# An antibody Fv against a NifU C-terminal domain

The starting design was an antibody Fv seated on a mostly helical face of its target, a NifU C-terminal domain-containing protein of the NIF FeS cluster assembly system from Candidatus Azambacteria. All structures and binding effects here were computed, and none were measured.

Target: MTKDSKAKIRKVLNAIRPALALHAGDVELVDFEKKSGVVTLRLKGGCMACPFSPMTGKEIEKILKREAAEVKKVKIIN

Starting design: VH: QVQLQQPGAELVKPGASVKVSCKASGYIFTGYITYWVKQRPGQGLEWIGRIKPGSGVTNYNQKFKGKATLTVDKSSSTAYMQLSSLTSEDSAVYYCAIGFGFLDLSFEYWGQGTSVTVSS VL: DIVMTQSQKFMSTSVGDRVSVTCKASQNVAYFQAWYQQKPGQSPKALIYSAFLRHSGVPDRFTGSGSGTDFTLTISNVQSEDLAEYFCQQFYGGRWTFGAGTKLELK

The predicted pose of the binder on its target:
Amino acid sequence: MTKDSKAKIRKVLNAIRPALALHAGDVELVDFEKKSGVVTLRLKGGCMACPFSPMTGKEIEKILKREAAEVKKVKIIN
Amino acid sequence: QVQLQQPGAELVKPGASVKVSCKASGYIFTGYITYWVKQRPGQGLEWIGRIKPGSGVTNYNQKFKGKATLTVDKSSSTAYMQLSSLTSEDSAVYYCAIGFGFLDLSFEYWGQGTSVTVSS
Amino acid sequence: DIVMTQSQKFMSTSVGDRVSVTCKASQNVAYFQAWYQQKPGQSPKALIYSAFLRHSGVPDRFTGSGSGTDFTLTISNVQSEDLAEYFCQQFYGGRWTFGAGTKLELK
């Protein structure tokens, strides 16, 4: 279950990396807390300075919730 | 409110050039990528290219390299597309659009379109 | 280039029906797919982005689904104002291509 959820999360992150690379950015899965359903991600590179970075986290959350039912919230850290 | 204002029509002669304007308002012009799209009557849509207004960096569809040139004037918040060496195949409606949403990669707001007619 | 194929150029429907417009990508585009609506004399209007996310102001009777290569726009409870042309688009990897369109007509 948790192993399957992390695999689904990583699959989604891998699928979006080409779009992040257009902004010289990347994303890292820091943690998934299965009790709360919170995914913690770190945005790297150009995405941290991009004026659109706050919207990126919100849209990643919507995609992750669709692909992994256990995901409830995404938190972005530096 | 987001607006992309384009001239309604341009009538031009074969072999000439035309410069289509796209005046932006209601958003921070340098914060969003401007895209250009071609549509011929009864046919689909073709992406021409895009420009980052803050830096002037462009990316073109290979089909339109040498045909289209994208520029911006930041002081007037206006994007431009110049079409060169015009032929009848360039007669179309041309849209500017901006991307909102995921990394500005989908086209949320569109101008009303400019009808370019190439005729002698 | 990634070819987006809309196999039906025309579809007939009635008010109140459920209709599905399909689109197939020539290679995997993940979730980087969008749907647009265009009425005669108007510019395209964004409906769906990232395959399933509705743009603001789009009625919930419009539903996007699919990922990878096969995408569907479903319109439930079709209204007369939904009679338009629908275009599929991919935006994977910085190249943007569109389907040829599907025109939804009243029976």

Numbering is sequential along each chain. Antibody residues carry HC (heavy chain) or LC (light chain), and unprefixed residues belong to the target.

CDR-H3 lay across Ile16, Ala19, Leu20, Leu22 and His23 and reached Glu59. The LC touched Ala15 through Ala19 on one side and Glu59 through Glu67 on the other. Each variant was made from the baseline, the best design up to that point, and compared with it.

## CDR-H3 and the flanking LC loops

The first edit was LC Phe32 to Tyr, where the phenyl ring had rested on Ala15, Ile16 and Ala19. Predicted affinity fell. No reliable pose emerged, but a hydroxyl may have been poorly accommodated on this nonpolar patch.

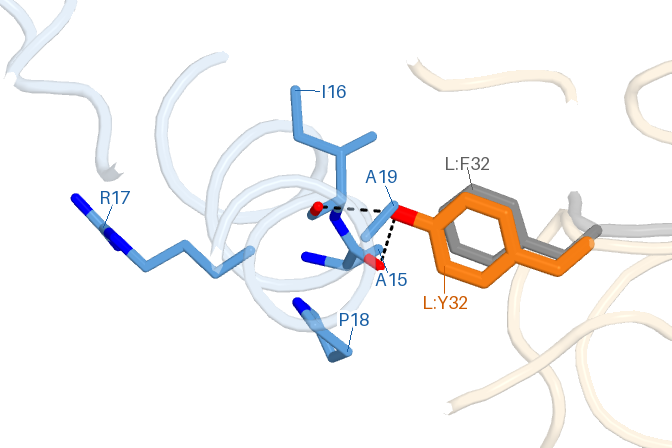
LC Phe32 to Tyr near Ala15, Ile16 and Ala19, with the old side chain gray, the new one orange and target residues blue. Dashes in these pictures mark polar contacts in a single prediction; the description keeps to bonds found in a majority of the models.

HC Leu103, which contacted Ala19, Leu20 and His23, was changed to Gln. This was predicted to be neutral. Gln only grazed Met55 and Glu59, so leucine's contacts seemed dispensable.

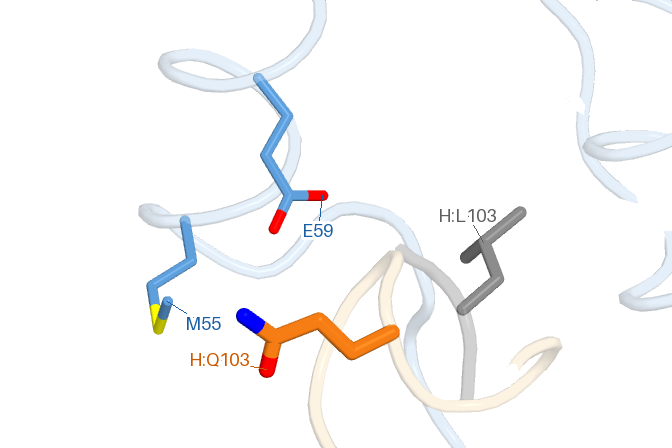
HC Leu103 to Gln near Met55 and Glu59, with the old binder overlaid on the new pose.

HC Gly101 to Trp replaced a residue that scarcely reached Met55 and Glu59. The variant ranked about level. The pose shifted, with Trp against Cys47 and a backbone hydrogen bond to His23, while HC Leu105 left Leu22. Gains and losses may have cancelled.

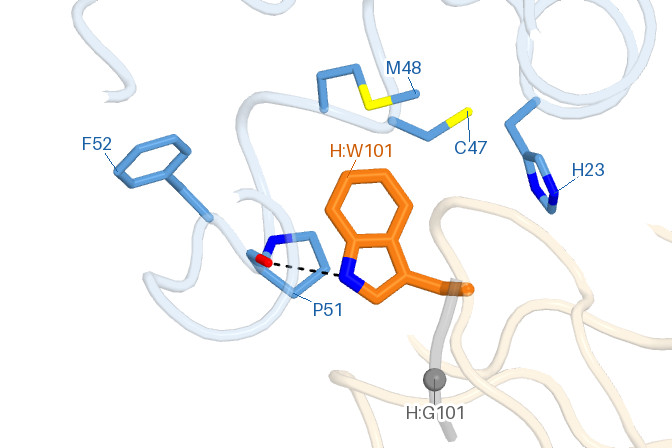
HC Gly101 to Trp near His23 and Cys47, with the old binder overlaid on the new pose.

One variant combined LC Tyr49 to Phe, LC Phe52 to Arg and LC Tyr92 to Leu. The original rings had touched Glu59, the Ile63/Arg66 pair and Pro18, respectively. It ranked far lower and had no dependable pose. No single edit could be blamed, though Arg may have been repelled by Lys62 and Arg66.

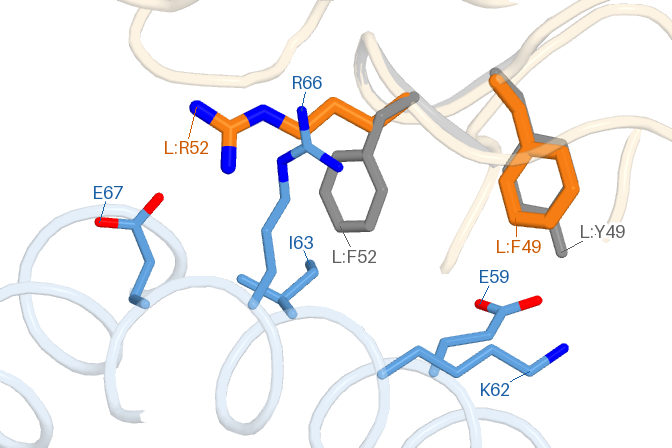
LC Phe52 to Arg and LC Tyr49 to Phe near Glu59, Lys62 and Arg66, overlaid on the earlier pose.

Next came HC Tyr32 to Val, LC Ala30 to Trp and LC Leu53 to Trp, at positions that had contacted target Phe52, brushed Ala15 and contacted Lys62, respectively. Predicted affinity held steady. LC Trp30 covered Lys11 and Ala15 and LC Trp53 stayed on Lys62, but HC Val32 made no lasting contact, possibly offsetting the added surface.

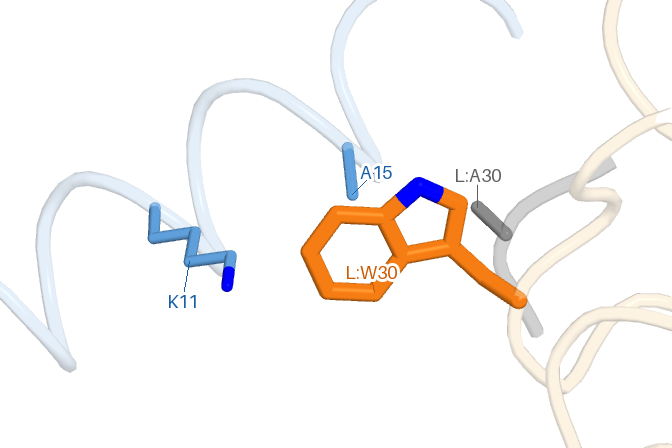
LC Ala30 to Trp beside Lys11 and Ala15.

LC Tyr92 to Phe took the hydroxyl off a ring lying against Pro18. The ranking hardly moved. Phe kept that contact, suggesting that the hydroxyl contributed little.

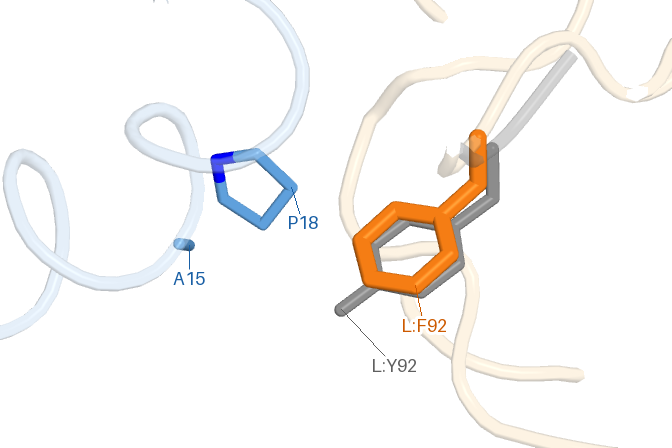
LC Tyr92 to Phe beside Ala15 and Pro18.

LC Phe52, seated on Ile63 and Arg66, was changed to Glu. The edit was expected to reduce affinity, and the pose became uncertain. Although a carboxylate could pair with Arg66, nonpolar bulk apparently suited this position better.

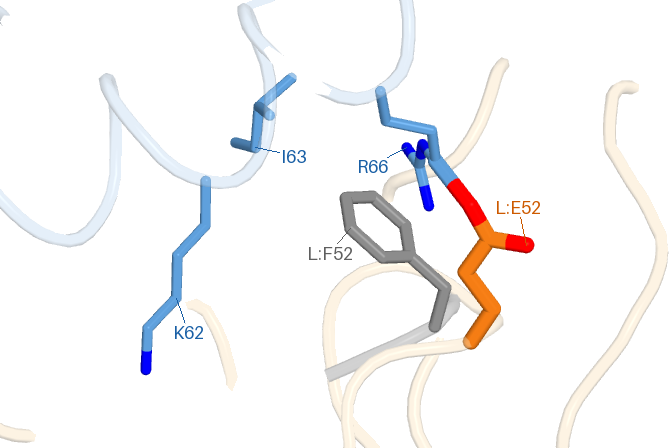
LC Phe52 to Glu near Lys62, Ile63 and Arg66.

HC Phe102 to Leu shrank a side chain spanning Ile16, Ala19, Thr56 and Glu59. It was predicted to be neutral. Leu retained only Glu59, so the contacts did not explain the tolerance. The starting design was still the baseline.

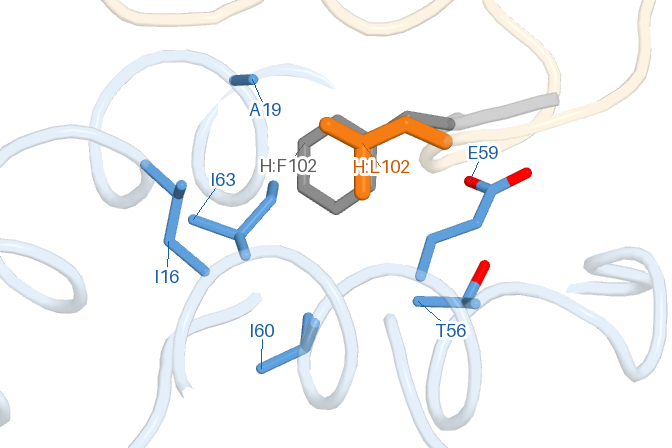
HC Phe102 to Leu among Ile16, Ala19, Thr56 and Glu59.

## The HC loops around His23 and Glu59

HC Gly31 to Ser, HC Lys52 to Ile and HC Leu103 to Val were made together. The glycine had skimmed Pro51 and target Phe52, the lysine had skimmed Leu22, and the leucine had lain on Ala19, Leu20 and His23. The variant ranked higher and became the baseline.

HC Val103 met Ile16 and Glu59, the CDR-H3 backbone gained hydrogen bonds to Glu59, and HC Ile33 settled on Leu22 and His23. HC Ser31 and HC Ile52 remained marginal, and some LC contacts lapsed. Reseating of the HC loops may explain the gain, but no edit was isolated.

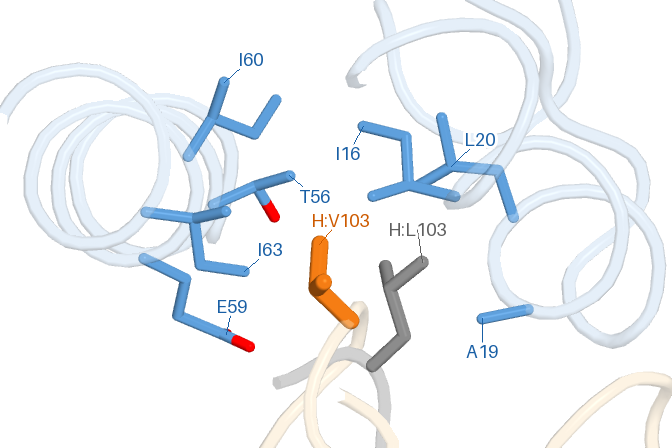
HC Leu103 to Val near Ile16, Leu20 and Glu59, with the old binder overlaid on the new pose.

HC Gly101, now in slight contact with His23 and Glu59, was changed to Asn. Predicted affinity rose, and the edit was kept. Asn lay against Glu59 and hydrogen-bonded to it, while the loop's backbone bonds to that residue disappeared. LC Tyr49 gained hydrogen bonds to Glu59 and Lys62, and HC Val103 reached Leu20. A compact amide probably suited the carboxylate, which Trp had not engaged on the earlier baseline.

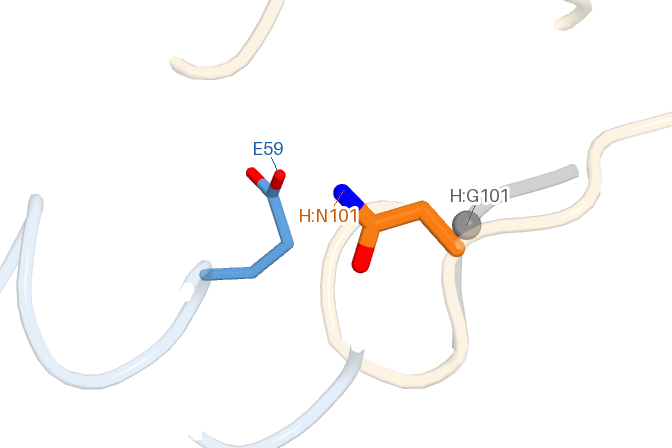
HC Gly101 to Asn beside Glu59.

HC Leu105 to Gly removed a side chain resting on Ala19 and Leu22. The edit was predicted to be strongly deleterious. Gly made no stable contact, HC Ile33 lost Leu22 and HC Val103 lost Ile16, despite some LC gains. Leucine likely both covered this nonpolar patch and steadied the loop.

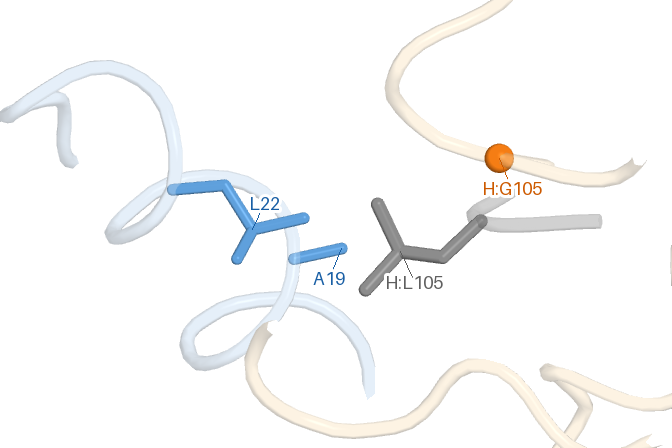
HC Leu105 to Gly near Ala19 and Leu22.

HC Tyr32, which leaned on target Phe52, was changed to Met. The variant ranked alongside the baseline. Met kept the contact, so an aromatic ring appeared unnecessary.

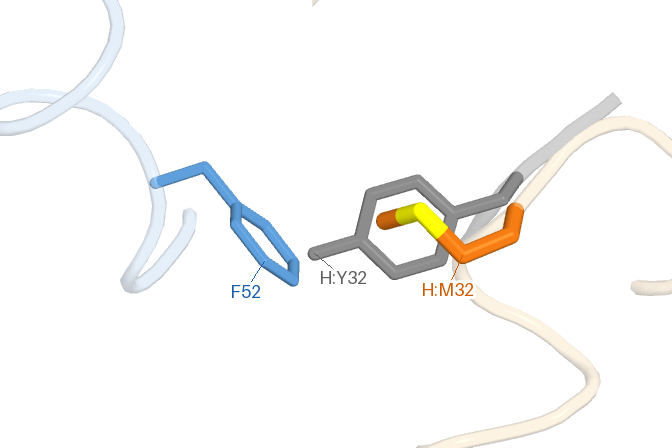
HC Tyr32 to Met beside target Phe52.

HC Phe102 to Leu was tried again, with the ring now against His23. Predicted affinity was essentially unchanged. Leu also reached His23, suggesting that either hydrophobic side chain could serve.

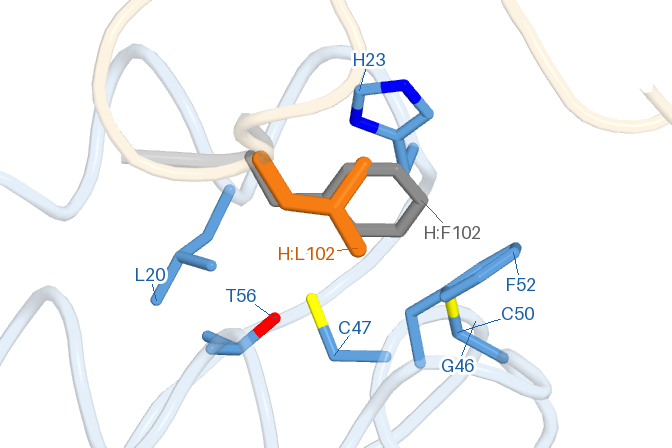
HC Phe102 to Leu near Leu20, His23 and Cys50.

## The aromatic residues around CDR-H3

LC Tyr49 to Met altered a framework residue hydrogen-bonded to Glu59 and Lys62. Predicted affinity fell sharply, with no trustworthy pose. Met could not reproduce those bonds, a plausible cause, although losing the ring may also have mattered.

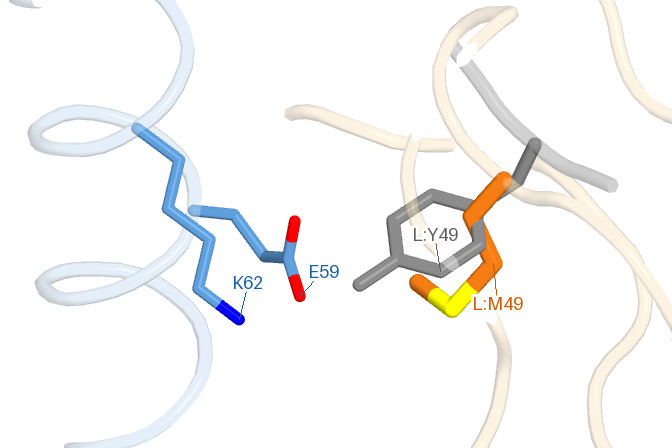
LC Tyr49 to Met near Glu59 and Lys62.

HC Tyr32, still on target Phe52, was next changed to Lys. This variant ranked far lower, and its placement was uncertain. Since Met had been tolerated, as had Val among other edits, the charge was a likelier problem than the missing ring.

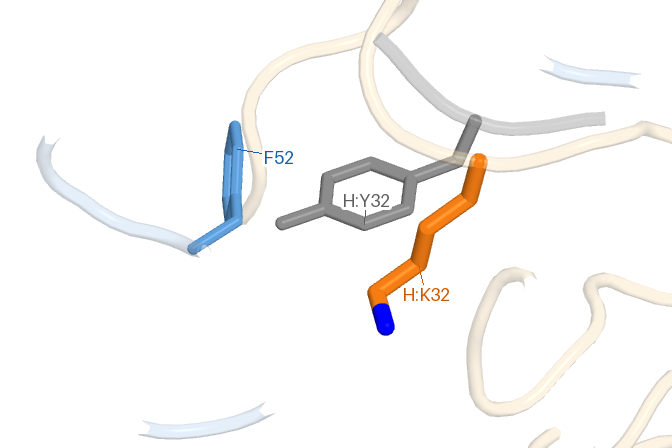
HC Tyr32 to Lys near target Phe52, overlaid on the earlier pose.

LC Tyr31 to Asp replaced a ring that sat on Ile63. It was expected to reduce affinity greatly, and no convincing pose was found. Asp probably sacrificed nonpolar contact while bringing negative charge close to Glu67.

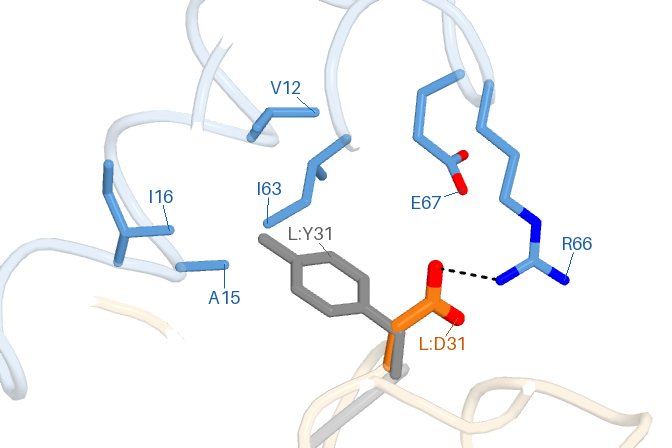
LC Tyr31 to Asp near Ile16, Ile63 and Glu67.

The same LC Tyr31, on Ile63, was then changed to Phe. This was predicted to be beneficial and was carried forward. Phe contacted Val12, Ile16, Ile63 and Glu67. Without the hydroxyl, the ring could presumably settle further into the greasy groove between the helices.

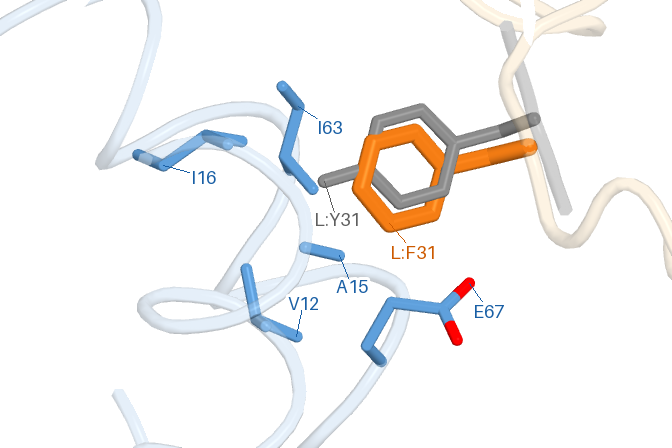
LC Tyr31 to Phe among Val12, Ile16, Ile63 and Glu67.

LC Phe32, by then touching Ala15 and Ile16, was changed to Leu. The edit was expected to enhance affinity and was retained. Leu touched only Ala15, which LC Phe31 now also reached, while LC Tyr49 lost its bond to Lys62. A smaller nonpolar residue may have made room for the neighboring ring, consistent with the larger Tyr ranking lower earlier.

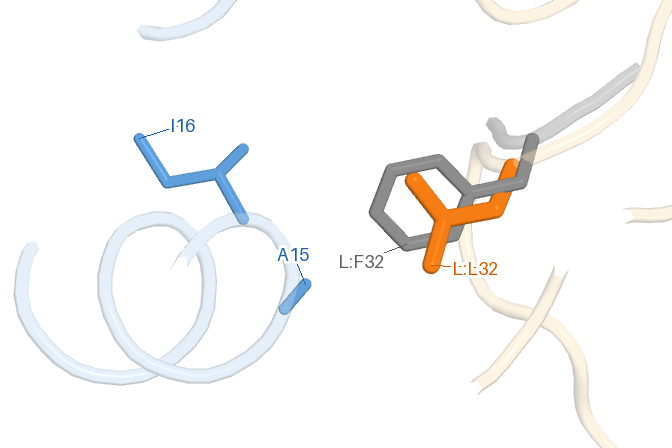
LC Phe32 to Leu beside Ala15 and Ile16.

## The interface as a whole

That last variant was the best overall, ranking far higher than the start with a confidently predicted interface. It carried HC Ser31, HC Ile52, HC Asn101, HC Val103, LC Phe31 and LC Leu32.

Final design: VH: QVQLQQPGAELVKPGASVKVSCKASGYIFTSYITYWVKQRPGQGLEWIGRIIPGSGVTNYNQKFKGKATLTVDKSSSTAYMQLSSLTSEDSAVYYCAIGFNFVDLSFEYWGQGTSVTVSS VL: DIVMTQSQKFMSTSVGDRVSVTCKASQNVAFLQAWYQQKPGQSPKALIYSAFLRHSGVPDRFTGSGSGTDFTLTISNVQSEDLAEYFCQQFYGGRWTFGAGTKLELK

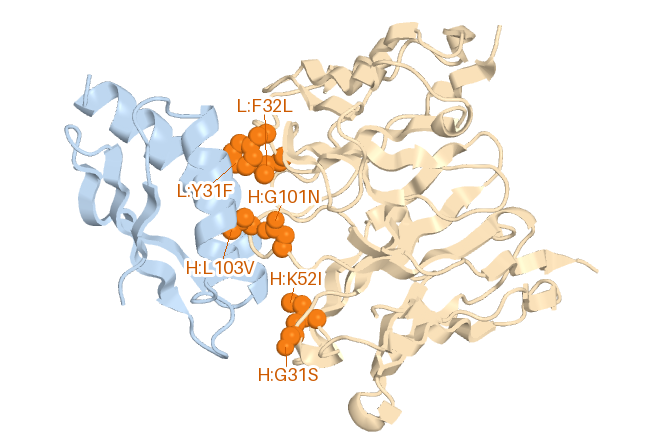
The final complex, with the target pale blue, the binder pale orange and side chains that differ from the start as orange spheres.

The predictions favored nonpolar coverage of the target's helices: Phe at LC 31 between Val12, Ile16 and Ile63, a smaller Leu at LC 32 on Ala15, and Leu at HC 105 on Ala19 and Leu22. HC Ile33 and HC Val103 extended that surface, though their separate contributions were not established. At Glu59, the preferred partners were uncharged hydrogen-bond donors, HC Asn101 and LC Tyr49. LC 52 favored keeping its ring beside Arg66.

There was latitude for Tyr or Met at HC 32, Phe or Leu at HC 102, and Tyr or Phe at LC 92. The predictions argued against Asp at LC 31, Glu at LC 52, Lys at HC 32, Tyr at LC 32, and giving up either LC Tyr49 or the side chain of HC Leu105.